# An antibody Fv against a euryarchaeal Rieske 2Fe-2S domain

The binder covers a patch of strands and loops on a Rieske 2Fe-2S domain-containing protein from Euryarchaeota, where acidic side chains mingle with exposed hydrophobic ones and a few positive charges. All structures and effects on binding here are computed, and none has been tested experimentally.

Target: MREKIIGRIEDFPEGRGTGVKLGGLKIAVFNIDGKLYAIHDSCPHKHAPLHESGTNRYNSEKCGGTFLGEIDLELKMIKCPWHGLRFDLETGESPVLKRKIPVYNVVVREDGEVAVVV

Starting Fv: VH: QVQLQQSGPELVRPGASVKISCKASGYIFTNDLMNWVKQRPGQGLEWIGWIDPYSGKTKYNEKFKGKATLTVDKSSSTAFMQLSSLTSEDSAVYFCATNLTIGLDYWGQGTTVTVSS VL: DIVMTQAAFSNPVTLGTSASISCRSSKSLLDYDGNARLYWYLQRPGQSPQLLIYRLSNRFSGVPDRFSGSGSGTDFALRISRVEAEDVGVYYCGQDLRNIFTFGTGTKLELK

Modelled complex:
Amino acid sequence: MREKIIGRIEDFPEGRGTGVKLGGLKIAVFNIDGKLYAIHDSCPHKHAPLHESGTNRYNSEKCGGTFLGEIDLELKMIKCPWHGLRFDLETGESPVLKRKIPVYNVVVREDGEVAVVV
Amino acid sequence: QVQLQQSGPELVRPGASVKISCKASGYIFTNDLMNWVKQRPGQGLEWIGWIDPYSGKTKYNEKFKGKATLTVDKSSSTAFMQLSSLTSEDSAVYFCATNLTIGLDYWGQGTTVTVSS
Amino acid sequence: DIVMTQAAFSNPVTLGTSASISCRSSKSLLDYDGNARLYWYLQRPGQSPQLLIYRLSNRFSGVPDRFSGSGSGTDFALRISRVEAEDVGVYYCGQDLRNIFTFGTGTKLELK
């Protein structure tokens, strides 16, 4: 078990996803009601950056259409911003794909430092 | 093509229960929530609740707790709503609606429930 | 809970002119990204409701560009330019913060 610092609690705004790199590892961190959830920041379908779920509610001309991303605050699930596939933030499971994305335990220290267990 | 096909009209007596269905096609049933909405004659829309076909979790409008029970059958891609202890206040059209993209984007045709003695 | 308020009737309109339907929420509908979780639905006589506008101002697939949505965190409007006969019906605003849906009481659009 290794704890690796990824930032401070202030770096992870509530109700949003934040992308973090830890060496070669891409991590998406979601803050839901003050609790942090960390998953691998790449959709297994087409490698969409999952930290962008819920952050873009406008059509993007560069992406050719509507962003489908969503953060479900009640179910602790996200929809991939490119094709809307659901993923569980606690388990990494998708109801649609027979694949899991890696999830990471998050430690929030008393001084406000945030680490993931890798 | 996304389609929500609801079961036919129901004529029931006060105090009874009724179970209506909503068969989904044209999308992956477990990828989205299924919502239920009530509309009394000449009145507006009331959200009843949703069910997550993946987990079976539900959320109810407080007004409908104890009145409505939501379930799903994944194998048939069908959502169900049971209404219990029927009164005349339950006479309405009931809709199922998906939340595939954003909001209640696709709606069933409605099921009329008539409670009469 | 969030209450959505609409007038029961719009001013009657002449075909080809514009109409505006107002909606007000009892609390801000702004999500964490600064956009309102506000929706507009049309229910034509004898039909199911249909989604017109999602997330304040975005037209749903197949909705004509004569429909446009605007507003703030609590005050919203649906504008219909060049009203057609098929636009007659009841318009509902709705919100879905935290997966809890509430609807306005509906505004009936009438032709002169």

H: and L: mark the binder's heavy and light chains, each numbered sequentially; target residues have no prefix. Each candidate is compared with the baseline, the best design so far.

## The loops around L75 and K79

For H:N99->T/L:Y32->R/L:N99->S, the model expects binding to hold. Threonine keeps the CDR-H3 backbone hydrogen bond to K79. In CDR-L1, arginine trades the tyrosine's contact with G15 and L73 for a salt bridge to E14, while the CDR-L3 serine gives up the hydrogen bond to D72. The baseline stays.

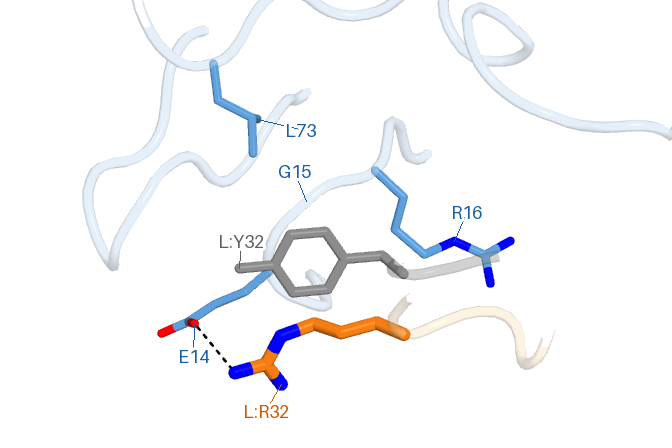
L:Y32->R beside E14, G15, R16 and L73, with the old side chain gray, the new one orange and target residues blue. Dashes in these pictures mark polar contacts in a single prediction; a bond that most other predictions lack is treated as absent in the text.

Under H:W50->R/H:Y54->N/L:Y32->L, the predicted interface becomes neither stronger nor weaker. In CDR-H2, arginine still lies against L75 and adds salt bridges to D72 and E74, but asparagine loses M77 and E93. The leucine settles against P13, E14 and R16. Gains may offset losses, and nothing carries forward.

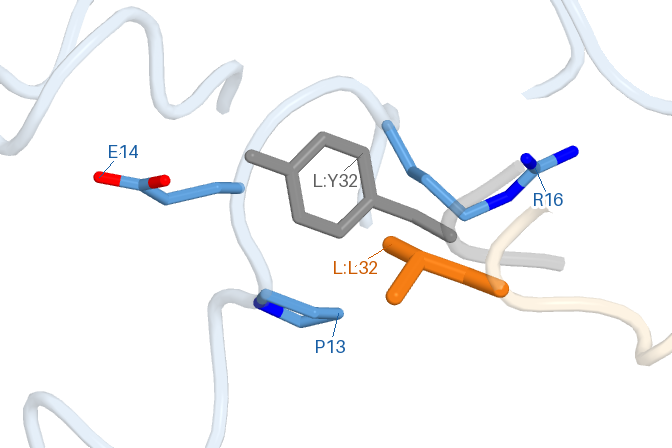
L:Y32->L near P13, E14 and R16, with the old binder laid onto the new pose.

The predicted effect of H:D32->V/L:D31->L on binding is strongly negative, and the model cannot place the Fv reliably. L:D31 has no stable contact to lose, whereas H:D32 in CDR-H1 pairs with K79. Valine cannot balance that lysine, making it the likelier cause.

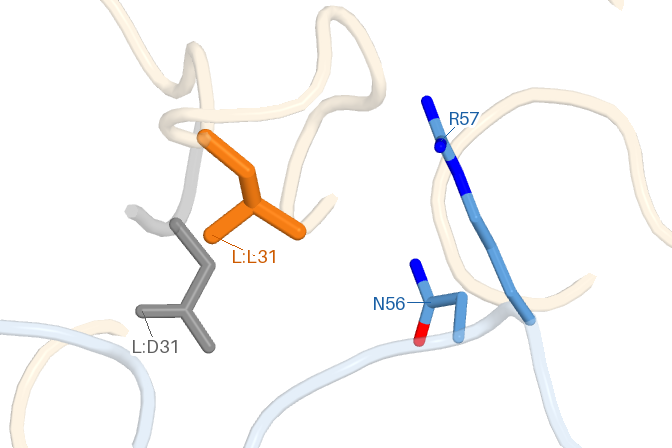
L:D31->L near N56 and R57.

Following H:I28->F/H:S55->K/H:N99->R, the target is predicted to be bound better than by the baseline. Phenylalanine takes over the contact with V96. Where serine makes no steady contact, H:K55 lies along M77, hydrogen bonds to the L75 backbone and pairs with D88. H:R99 keeps the backbone bond to K79 and reaches E70 and D72. Matching these acids plausibly helps, though no change is isolated. This becomes the baseline.

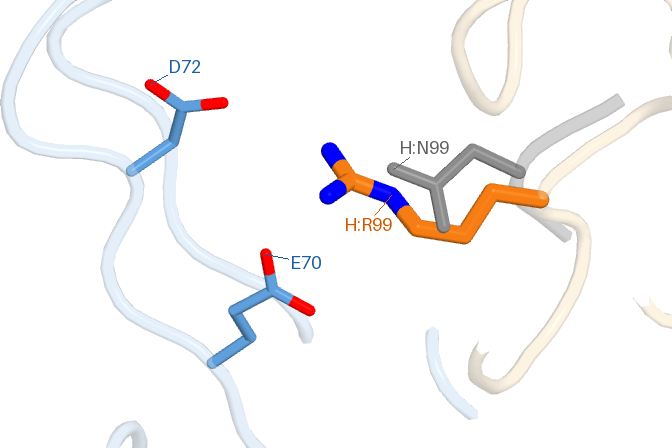
H:N99->R with E70 and D72.

## CDR-L2 and the heavy-chain loops

By the model's reckoning, H:L33->D/L:Y54->R/L:R55->Y is a far weaker binder than the baseline, with no trustworthy placement on the target. H:L33 only grazes L75 and R86, framework residue L:Y54 rests on L68, and L:R55 skirts N56 and E70. Putting charges beside the target's leucines may be costly, but there is no pose to check.

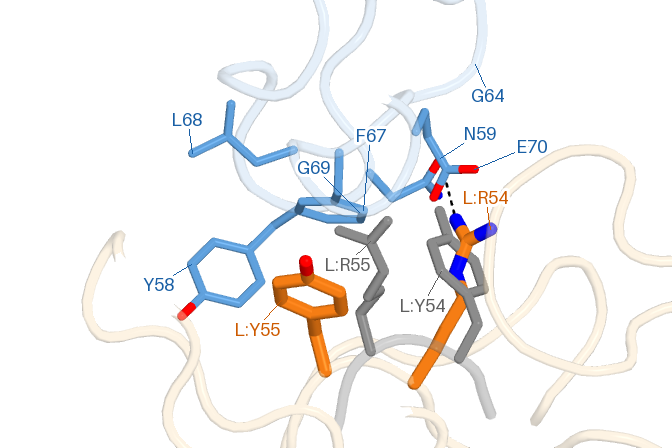
L:Y54->R/L:R55->Y near F67, L68, G69 and E70.

Let's talk about H:K55->Y/L:Y54->E/L:R55->P. It hurts predicted binding, and the pose shifts. Tyrosine hydrogen bonds to E93 but surrenders the lysine's hold on L75, M77 and D88. Neither new light-chain residue engages the target, so the L68 contact made by L:Y54 goes too.

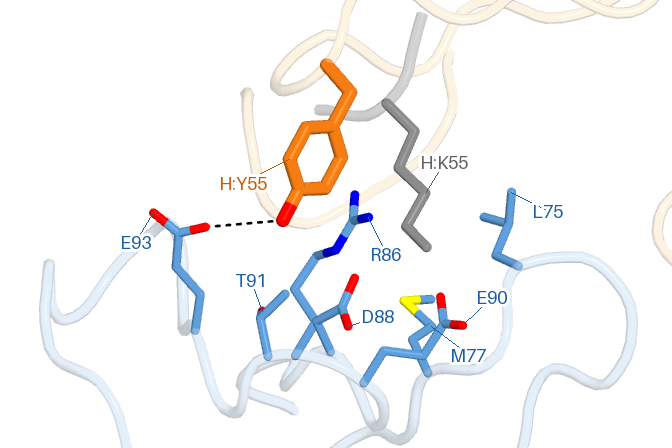
H:K55->Y among L75, M77, D88 and E93.

For H:D52->N/L:R37->G/L:R55->S, the model expects binding to fall sharply, with the Fv repositioned. Neutral asparagine loses the CDR-H2 salt bridge to R86, and glycine loses the CDR-L1 bridge to E70. Serine just brushes R57. H:D32 picks up R86, apparently without making up for the broken pairs.

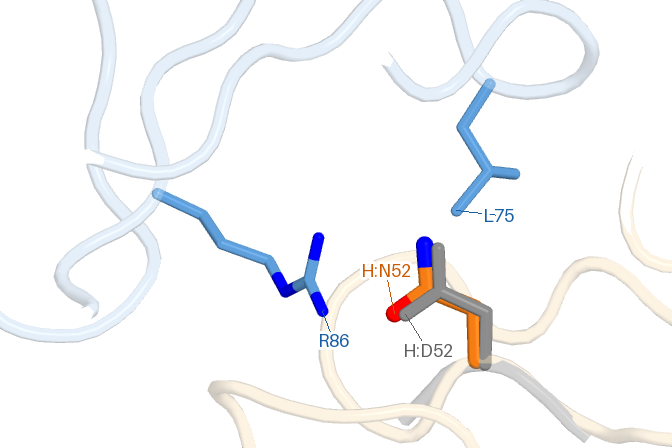
H:D52->N beside L75 and R86.

## CDR-L1 and its heavy-chain partners

Under L:Y32->G/L:D33->G, the predicted interface becomes stronger. The tyrosine's packing against E14, G15 and L73 dwindles to a light touch, and position 33 remains marginal. The gains lie elsewhere: L:N35 and L:R55 hydrogen bond to the backbones of G54 and G69, and L:R98 regains a salt bridge with the target's D33, although H:R99 lets go of D72. A trimmer, more flexible loop may let its neighbors settle. Both glycines enter the baseline.

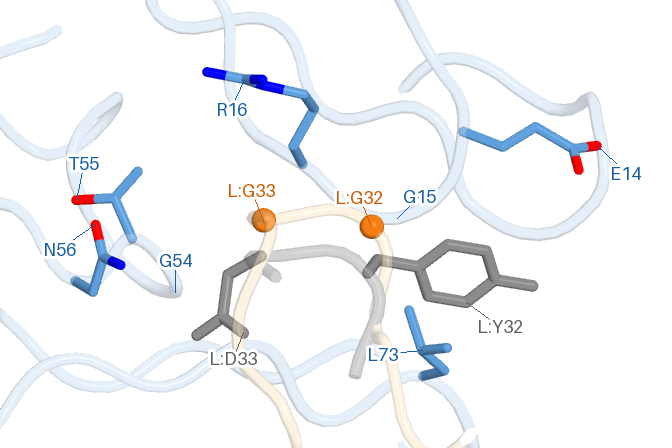
L:Y32->G/L:D33->G facing E14 to R16, G54 to N56 and L73.

The predicted effect of H:D32->I/H:R99->N/L:G32->Y on binding is strongly negative. Isoleucine abandons K79, asparagine drops E70, and the restored tyrosine lies against G15 while L:N35 loses G54. As before, a hydrophobic residue at H:32 accompanies a large loss, which points toward the K79 salt bridge without isolating it.

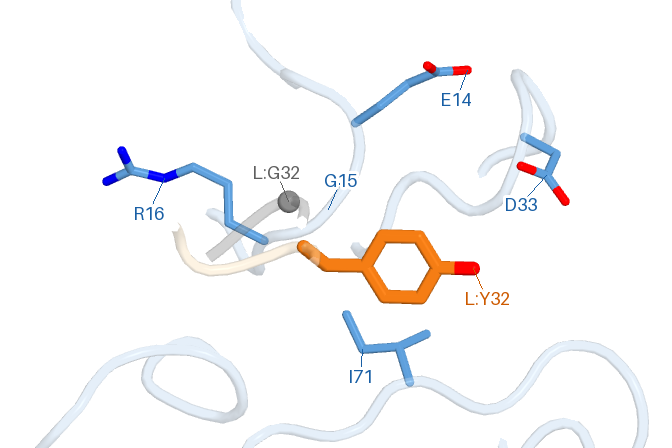
L:G32->Y near E14, G15, R16 and the target's D33.

## CDR-H3 and the edges of the site

Following H:T30->K/H:T101->R/H:I102->H, the target is predicted to be bound better than by the baseline. Lysine preserves the CDR-H1 backbone bond to R86 and adds contact with P95. In CDR-H3, arginine leans on L68 as threonine does, and histidine replaces packing against F67 with a hydrogen bond to its backbone. Extra positive charge may also suit this acidic surface. All three changes carry forward.

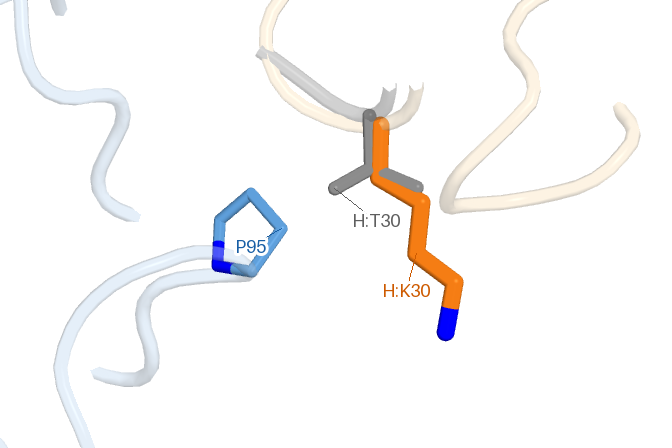
H:T30->K beside P95.

By the model's reckoning, H:R99->T/L:I100->T/L:F101->V is about as good a binder as the baseline, which stays. By now H:R99 has lost its acidic partners and sits near the like charge of K79. Threonine removes that repulsion and keeps the backbone bond, so arginine looks dispensable here. Neither CDR-L3 position engages the target before or after.

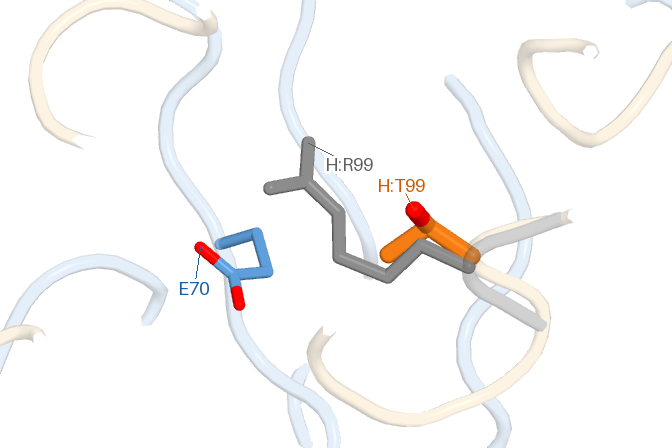
H:R99->T near E70.

Let's talk about H:K30->A/H:R101->F/L:G32->Y. It hurts predicted binding. Alanine retains R86 and P95, phenylalanine retains L68, and tyrosine adds contact with E14, G15, R16 and L73, so the direct contacts don't explain the drop. L:R98 does lose L73 and the target's D33, perhaps crowded out by the ring, and the binder sheds positive charge.

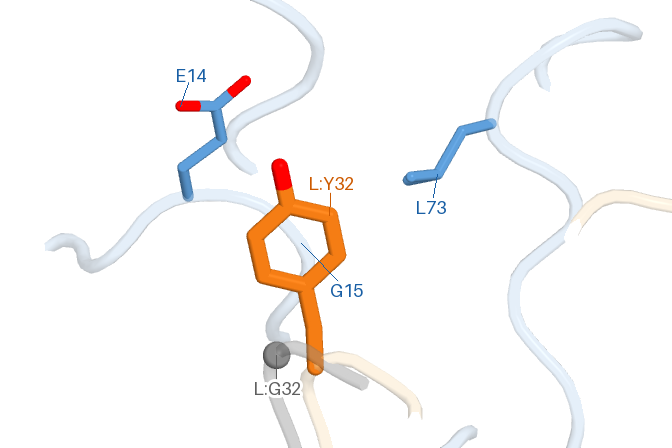
L:G32->Y against E14, G15 and L73.

## CDR-L1 and the rim near P95

For H:K30->V/L:G33->N/L:R37->Y, the model expects binding to fall sharply. Valine keeps P95 but loses the backbone bond to R86. Asparagine gains contact with R16 and a hydrogen bond to the G54 backbone, while tyrosine forfeits the E70 salt bridge. This repeats the steep decline seen with glycine at L:37, suggesting that its charge matters.

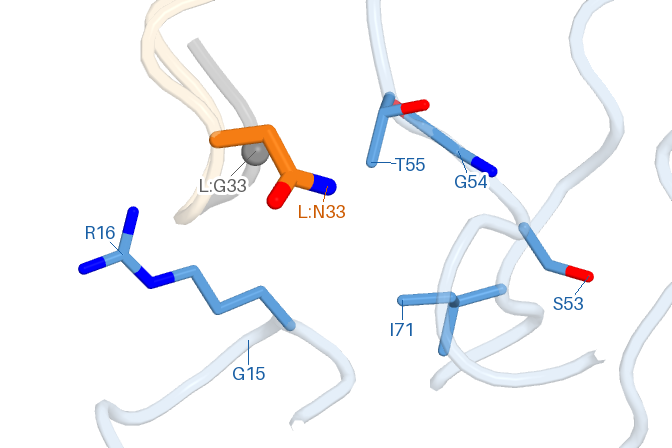
L:G33->N near G15, R16, G54 and T55.

Under L:A36->I/L:F101->V, the predicted interface becomes neither stronger nor weaker. Neither position, in CDR-L1 and CDR-L3 respectively, makes steady contact with either side chain, which probably explains the tolerance. The baseline stays.

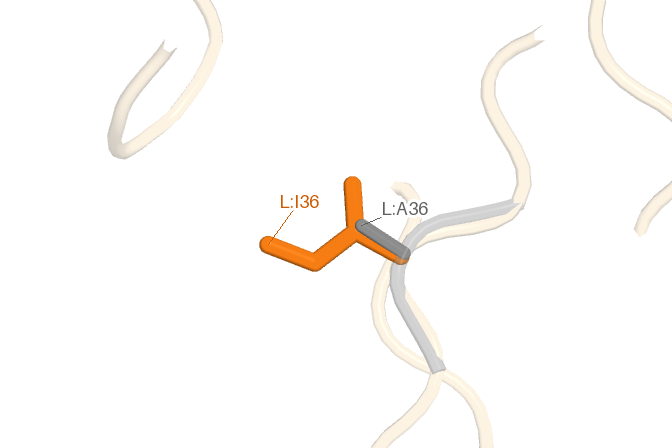
L:A36->I, with no target residue close enough to draw.

The predicted effect of H:F28->W/H:Y54->F/L:D31->Y on binding is negative. Tryptophan adds L85 to V96, phenylalanine adds S94 to M77 and P95, and the once peripheral L:31 now reaches E14, G15, L73 and the target's D33. Yet H:K30 loses P95, H:R101 moves from L68 to F67, and L:N35 loses G54. The added bulk may unseat its neighbors.

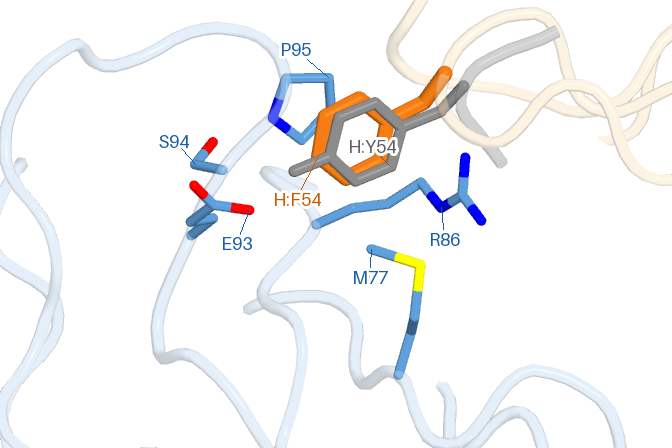
H:Y54->F with M77, E93, S94 and P95.

## The complete interface

The best design combines H:I28->F/H:T30->K/H:S55->K/H:N99->R/H:T101->R/H:I102->H/L:Y32->G/L:D33->G. It is predicted to bind far better than the starting Fv, with a confidently modeled interface.

Final Fv: VH: QVQLQQSGPELVRPGASVKISCKASGYFFKNDLMNWVKQRPGQGLEWIGWIDPYKGKTKYNEKFKGKATLTVDKSSSTAFMQLSSLTSEDSAVYFCATRLRHGLDYWGQGTTVTVSS VL: DIVMTQAAFSNPVTLGTSASISCRSSKSLLDGGGNARLYWYLQRPGQSPQLLIYRLSNRFSGVPDRFSGSGSGTDFALRISRVEAEDVGVYYCGQDLRNIFTFGTGTKLELK

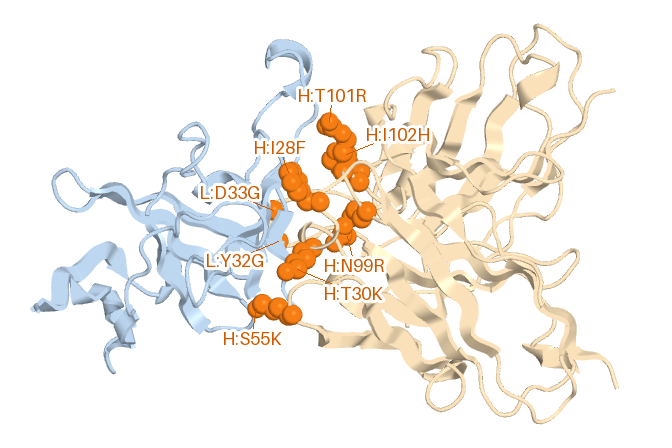
The final complex, with the target pale blue, the binder pale orange and side chains that differ from the start as orange spheres.

## What this target wants

The predictions favor matched charges: aspartates at H:32 and H:52 for K79 and R86, and arginine at L:37 for E70. Every candidate replacing one of these fares much worse, though always alongside other changes. In the best design, H:K55, H:K57, L:R55 and L:R98 also meet D88, E74, E70 and the target's D33.

Aromatic rings at H:28, H:50 and H:54 cover V96, L75, M77 and P95, although H:50 and H:54 tolerate polar replacements together. Long basic side chains fit at H:30 and H:101, and histidine at H:102 bonds to the F67 backbone. H:N31 fastens onto G84 and R86, while H:99 holds K79 through the backbone and accepts several side chains.

In CDR-L1, the predictions favor glycines at L:32 and L:33. They argue against returning bulk to L:31 through L:33, neutralizing the matched charges, or adding local contacts at the expense of those the neighbors already make.